Researcher: A tryptophan sits among leucines on a helix of our target, a type II toxin-antitoxin system VapC family toxin from Ferrovibrio sp. The binder is a nanobody, and both chains are numbered sequentially, without an antibody scheme.

The target: MIVLDTDLSATLMQPDLDTPVWRWLLLQTESELHTTCITVAEMLHGALLLPAGARRERMLAALAGCFGEGFGGRVLPFDAAAAVEYADIIVWRRHIEWPIRSRDAQIAAIARVHGATLATRYAADYGECGIRVINPWELM

The starting nanobody: QVQLQESGGGLVQAGGSLRLSCAASGNILSRYIMGWYRQAPGKEREFVAGIYGGGTSYADSVKGRFTISRDNAKNTVYLQMNSLKPEDTAVYYCAAIDPATVRKYWGQGTQVTVSS

The two are predicted to dock like this:
Amino acid sequence: MIVLDTDLSATLMQPDLDTPVWRWLLLQTESELHTTCITVAEMLHGALLLPAGARRERMLAALAGCFGEGFGGRVLPFDAAAAVEYADIIVWRRHIEWPIRSRDAQIAAIARVHGATLATRYAADYGECGIRVINPWELM
Amino acid sequence: QVQLQESGGGLVQAGGSLRLSCAASGNILSRYIMGWYRQAPGKEREFVAGIYGGGTSYADSVKGRFTISRDNAKNTVYLQMNSLKPEDTAVYYCAAIDPATVRKYWGQGTQVTVSS
């Protein structure tokens, strides 16, 4: 089970097959790949900031298709179980004087609830979160 | 519905060539990544080649020997296989891959056998 962070989920919207991340994606089984409601919120927020017009509407439609019909039940929620793991991550990271951004901790918490591996370009930012992390941009 | 049908497999001697074809249903080549995968007996299915827009990608084991191409008017994808080796022996599958989710729709496969 793999959880994609926001940047990796955004990569799905613009395929570039001759890149390490896309070579890695082409090898994955779709049922193993998950996104989060945190990523959905971030990507929708970015689309709604575009000027009103055809480009914004195409982006909103693409995101609705991707997260609705595409991922469907593989969009993981930030639920009560994740909230407990989030609190633990935030307190621990502050205790070791290495504070983590709220949204990153929420994604890490969702991954932790499911025992999932987090795939991210920023693997170094997820230290001491109690999860396995991989960086598909640095795979060979 | 996405439907894919491979053809062009067969028996060939090492060093020979084959061209595989994949006929796709509907007008899907513009929306989907089109790819070729292969599965040898007792092994996992592996990526061979992909095409999307003007861009292509190849597995290291086939780079320089295999070429993926498409004909949008015929709604067909091709895999030109040159300098074939016995290790290229496998069932070859065409795939249509949804780039948003990496969901794959598979053809039925075509056997390629390379004799020494």

How does it meet that tryptophan, Trp22?

Modeller: Through the binder's Ile33, in CDR1. Framework residues Tyr37 and Phe47 meet target Leu26, CDR2 lies against Leu17, and CDR3 reaches toward Leu33 and Phe71. All structures and outcomes here are computed, with no experimental check. Swaps are always in the binder, and the parent sequence is the best design so far.

Researcher: In CDR3, Ala100 rests on target Cys66, and Lys104 hydrogen-bonds to the backbone of target Gln28. How does A100P+K104W affect binding?

Modeller: Positively, by prediction, so this becomes the parent sequence. Pro100 adds target Met13. Trp104 lies against Leu25, Glu30 and Leu33, with a backbone hydrogen bond to Glu30. Covering leucines with a broad ring plausibly helps, but this variant alone cannot apportion credit.

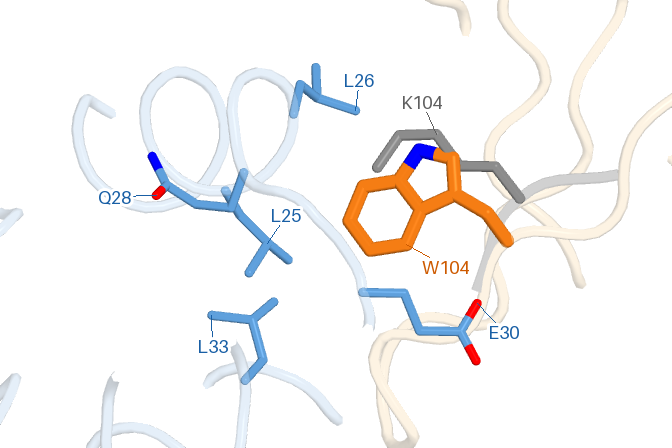
K104W near target Leu25, Glu30 and Leu33, with the old side chain gray, the new one orange and target residues blue. These views use one predicted model apiece and draw its polar contacts as dashes; the description keeps to bonds found in a majority of the models.

Researcher: Pro99, also in CDR3, touches target Pro15 and Trp22. What is the outcome of P99N?

Modeller: A large reduction in predicted binding. Asn99 keeps both neighbours and hydrogen-bonds to the backbone of Met13, so the contacts don't explain it. Proline may hold the loop in shape.

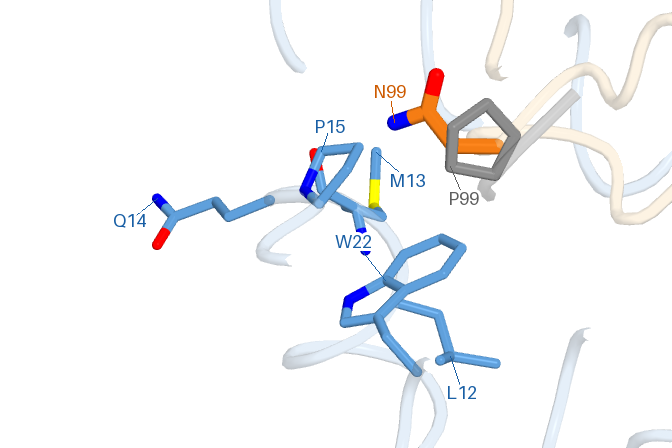
P99N beside target Met13, Pro15 and Trp22.

Researcher: Pro100 sits against target Met13 and Cys66. Is reverting it with P100A better, worse or a tie?

Modeller: A predicted tie, although alanine only grazes the target around Cys66. That points to Trp104 as the source of the earlier gain. The parent sequence keeps Pro100.

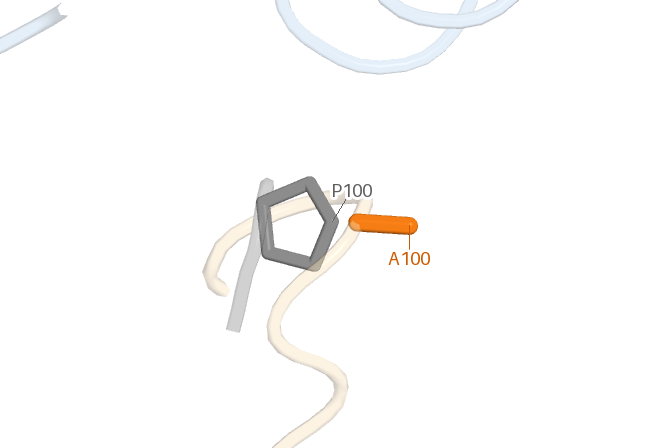
P100A, with the old binder laid onto the new pose and no target residue close enough to draw.

Researcher: Ile51 in CDR2 just brushes target Leu17. Suppose we introduce I51F?

Modeller: Expect little change, and the swap is not kept. Phe51 only skims Leu26, while neighbouring binder residues trade some contacts for others. This position seems peripheral.

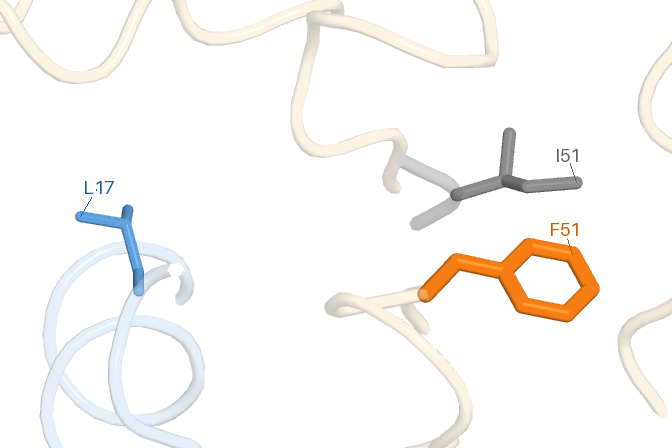
I51F near target Leu17.

Researcher: Thr101 in CDR3 contacts target Cys66 and Gly70, and its backbone hydrogen-bonds to Arg74. What follows from T101I?

Modeller: Decline, in predicted binding. Ile101 meets Gly65, Glu69 and Gly70 but loses Cys66 and the hydrogen bond. A larger side chain without a hydroxyl may unseat the loop here.

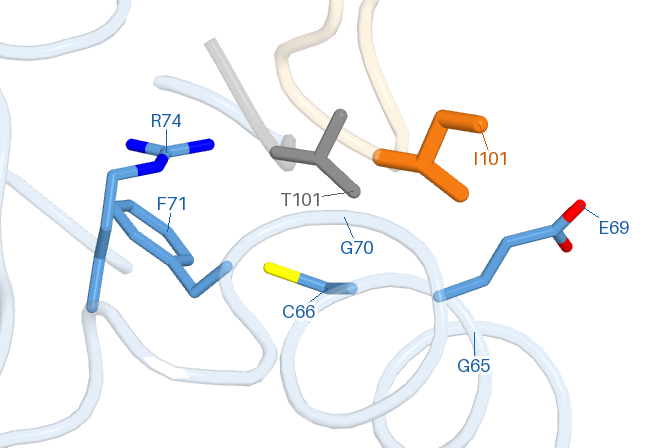
T101I among target Gly65, Cys66, Glu69, Gly70 and Arg74.

Researcher: Ser57 in CDR2 is at the fringe of target Leu17, Arg23 and Leu26. Is S57A worse than the parent sequence?

Modeller: No, it is predicted to be equivalent, so serine stays. Ala57 settles against Leu17, and the hydroxyl apparently contributes little.

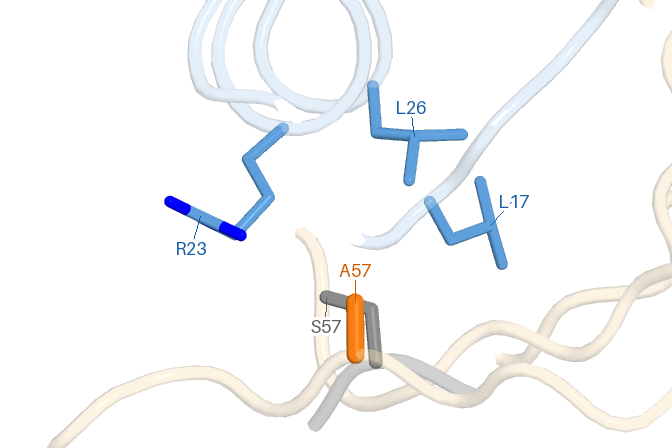
S57A near target Leu17, Arg23 and Leu26.

Researcher: The binder's Ile33 and Tyr52 both touch target Pro15 and Leu17, and Ile33 also meets Trp22. What is the impact of I33K+Y52R?

Modeller: Strongly negative, by prediction, with no reliable placement of the binder. Positive charges probably suit this nonpolar patch poorly, though neither swap can be singled out.

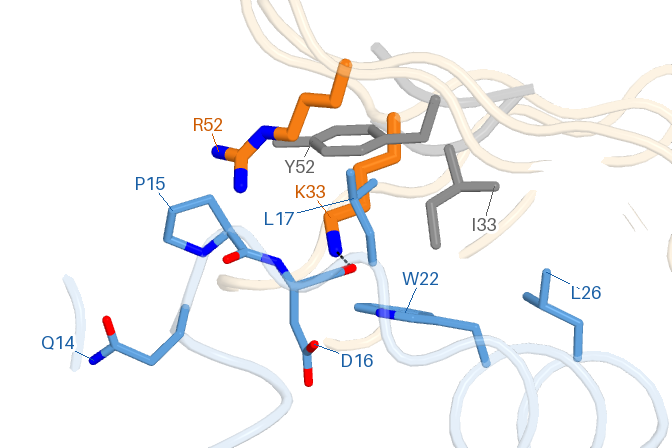
I33K+Y52R near target Pro15, Leu17 and Trp22.

Researcher: Ile97 in CDR3 makes only glancing contact with target Leu26. What comes of I97W?

Modeller: A steep reduction in modelled binding. Trp97 reaches Trp22, Leu25 and Leu26, so contacts alone would suggest a gain. The ring may be too bulky for the middle of the interface.

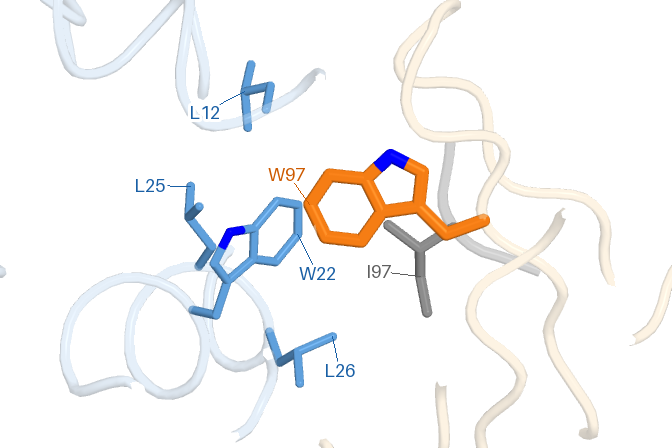
I97W against target Trp22, Leu25 and Leu26.

Researcher: Trp104 covers target Leu25, Glu30 and Leu33. How would you tag W104E?

Modeller: Far worse, as predicted. Glu104 still hydrogen-bonds with Glu30 but abandons both leucines and brings like charges together. Lost nonpolar packing and repulsion probably both count.

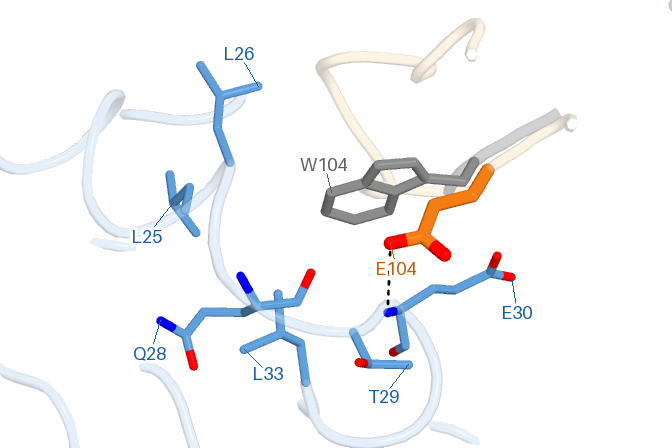
W104E near target Leu25, Glu30 and Leu33.

Researcher: Gly50 and Gly55 in CDR2 each lie just within reach of target Leu17. What would happen with G50N+G55Y?

Modeller: Binding is expected to weaken greatly, and no trustworthy arrangement of the complex emerges. The side chains may lack room, or the loop may need glycine's flexibility. Either swap could be responsible.

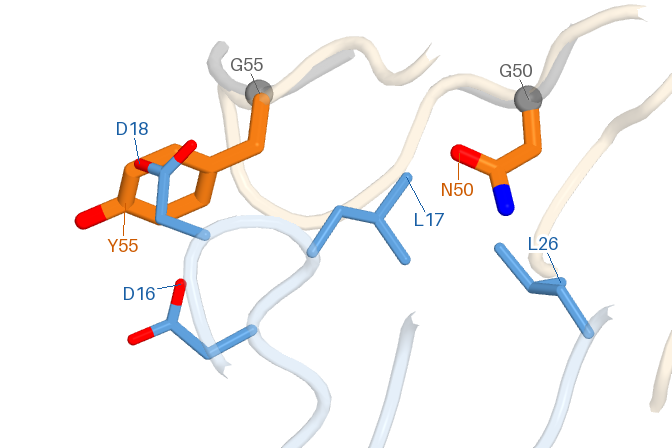
G50N+G55Y laid onto the earlier design's pose, near target Asp16, Leu17, Asp18 and Leu26.

Researcher: Pro100 meets target Met13 and Cys66, while Trp104 spans Leu25, Glu30 and Leu33. Briefly, what is the consequence of P100A+W104F?

Modeller: A sharp predicted decline. Ala100 makes only faint contact, and Phe104 keeps Glu30 but misses both leucines. Since P100A alone is neutral, W104F is the likely cause. The smaller ring seems unable to replace tryptophan's reach.

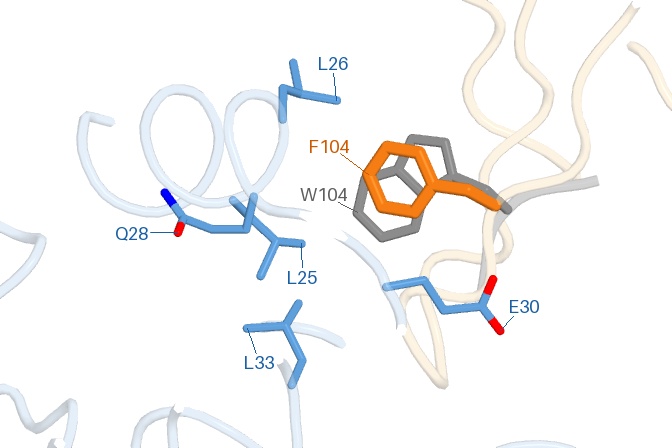
W104F near target Leu25, Glu30 and Leu33.

Researcher: Val102 in CDR3 sits among target Leu12, Leu25, Leu33 and Phe71. Is V102L worse than the parent sequence?

Modeller: No, it is predicted to bind better, and it becomes the parent sequence. Leu102 keeps those partners, adds Trp22 and makes a backbone hydrogen bond to Arg74. One extra carbon probably fills this hydrophobic pocket more completely.

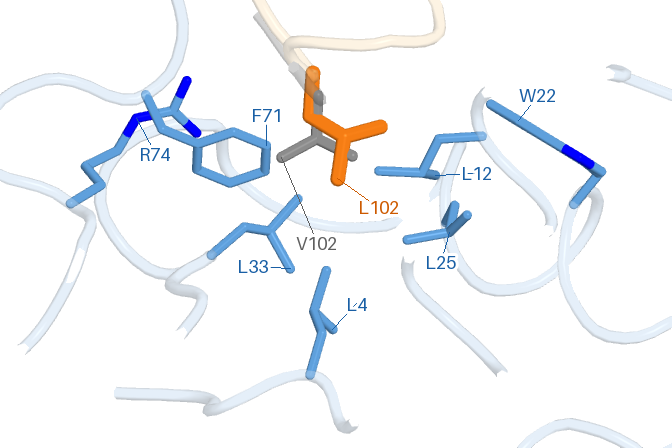
V102L among target Leu12, Trp22, Leu25, Leu33, Phe71 and Arg74.

Researcher: Ser57 still only brushes target Leu17, Arg23 and Leu26. How does S57F affect binding?

Modeller: Positively, in the prediction, and it is carried forward. Phe57 lies against Trp22, Arg23, Leu27 and Met140. Elsewhere the binder gains packing on Leu25 and Leu26 and loses some on Pro15 and Leu17. The ring apparently covers surface that serine and alanine are too short to reach.

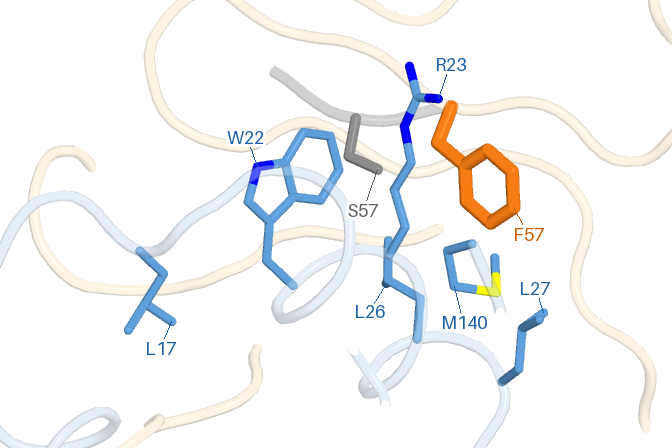
S57F against target Trp22, Arg23, Leu27 and Met140.

Researcher: Leu102 now contacts target Leu4, Leu12, Leu25, Leu33 and Phe71. What is the outcome of L102Y?

Modeller: A reduction in predicted binding, so leucine stays. Tyr102 hydrogen-bonds to the backbone of target Ser9 and touches Leu12, Cys66 and Phe71, but loses the other leucines. The binder's Thr101 also loses Cys66 and its bond to Arg74. The long, polar-tipped ring probably fits the pocket poorly.

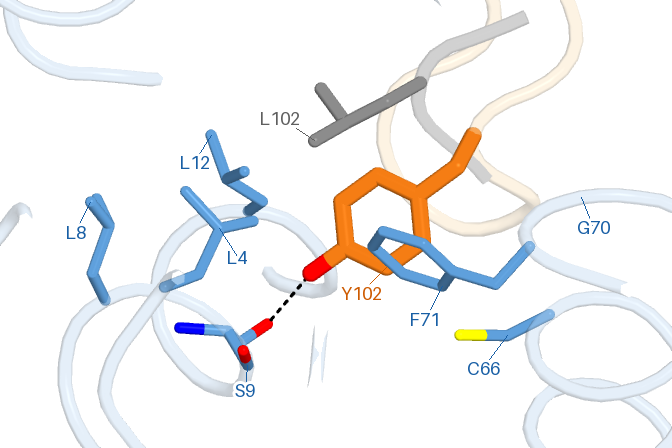
L102Y near target Ser9, Leu12, Cys66 and Phe71.

Researcher: Gly55 grazes target Trp22, while Thr101 touches Cys66 and Gly70 and bonds through its backbone to Arg74. Better, worse or a tie for G55S+T101S?

Modeller: A predicted tie, so neither is kept. Ser55 rests on Trp22, and Ser101 preserves threonine's contacts. Small polar residues seem tolerated at both positions, at least together.

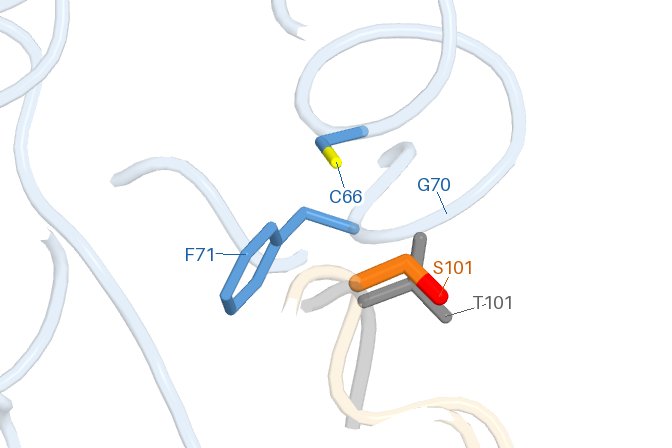
T101S near target Cys66, Gly70 and Phe71.

Researcher: Which design is best overall?

Modeller: The one carrying S57F+A100P+V102L+K104W. It is predicted to bind far better than the start, with a confidently modelled interface.

Its sequence: QVQLQESGGGLVQAGGSLRLSCAASGNILSRYIMGWYRQAPGKEREFVAGIYGGGTFYADSVKGRFTISRDNAKNTVYLQMNSLKPEDTAVYYCAAIDPPTLRWYWGQGTQVTVSS

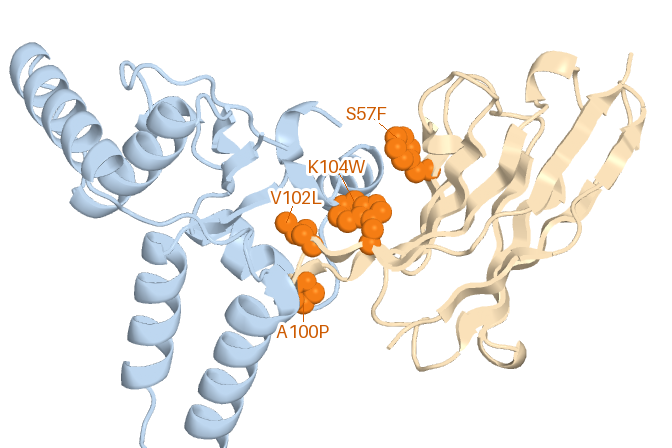
The final complex, with the target pale blue, the binder pale orange and side chains that differ from the start as orange spheres.

Researcher: What does this target want from a binder?

Modeller: The predictions favor nonpolar side chains sized to each spot: tryptophan at binder position 104 across target Leu25 and Leu33, leucine at 102 in the pocket by Leu12 and Phe71, and phenylalanine at 57 over Trp22 and Leu27. They also favor keeping Pro99, a small hydroxyl-bearing residue at 101, and Ile33 and Tyr52 against the target's Trp22 region. Positions 51 and 100 look more forgiving.

They disfavor glutamate or a smaller ring at 104, tryptophan at 97, tyrosine at 102, isoleucine at 101, positive charges at 33 and 52 together, and asparagine at 50 paired with tyrosine at 55. Fit appears to matter more than simply adding contacts or hydrogen bonds.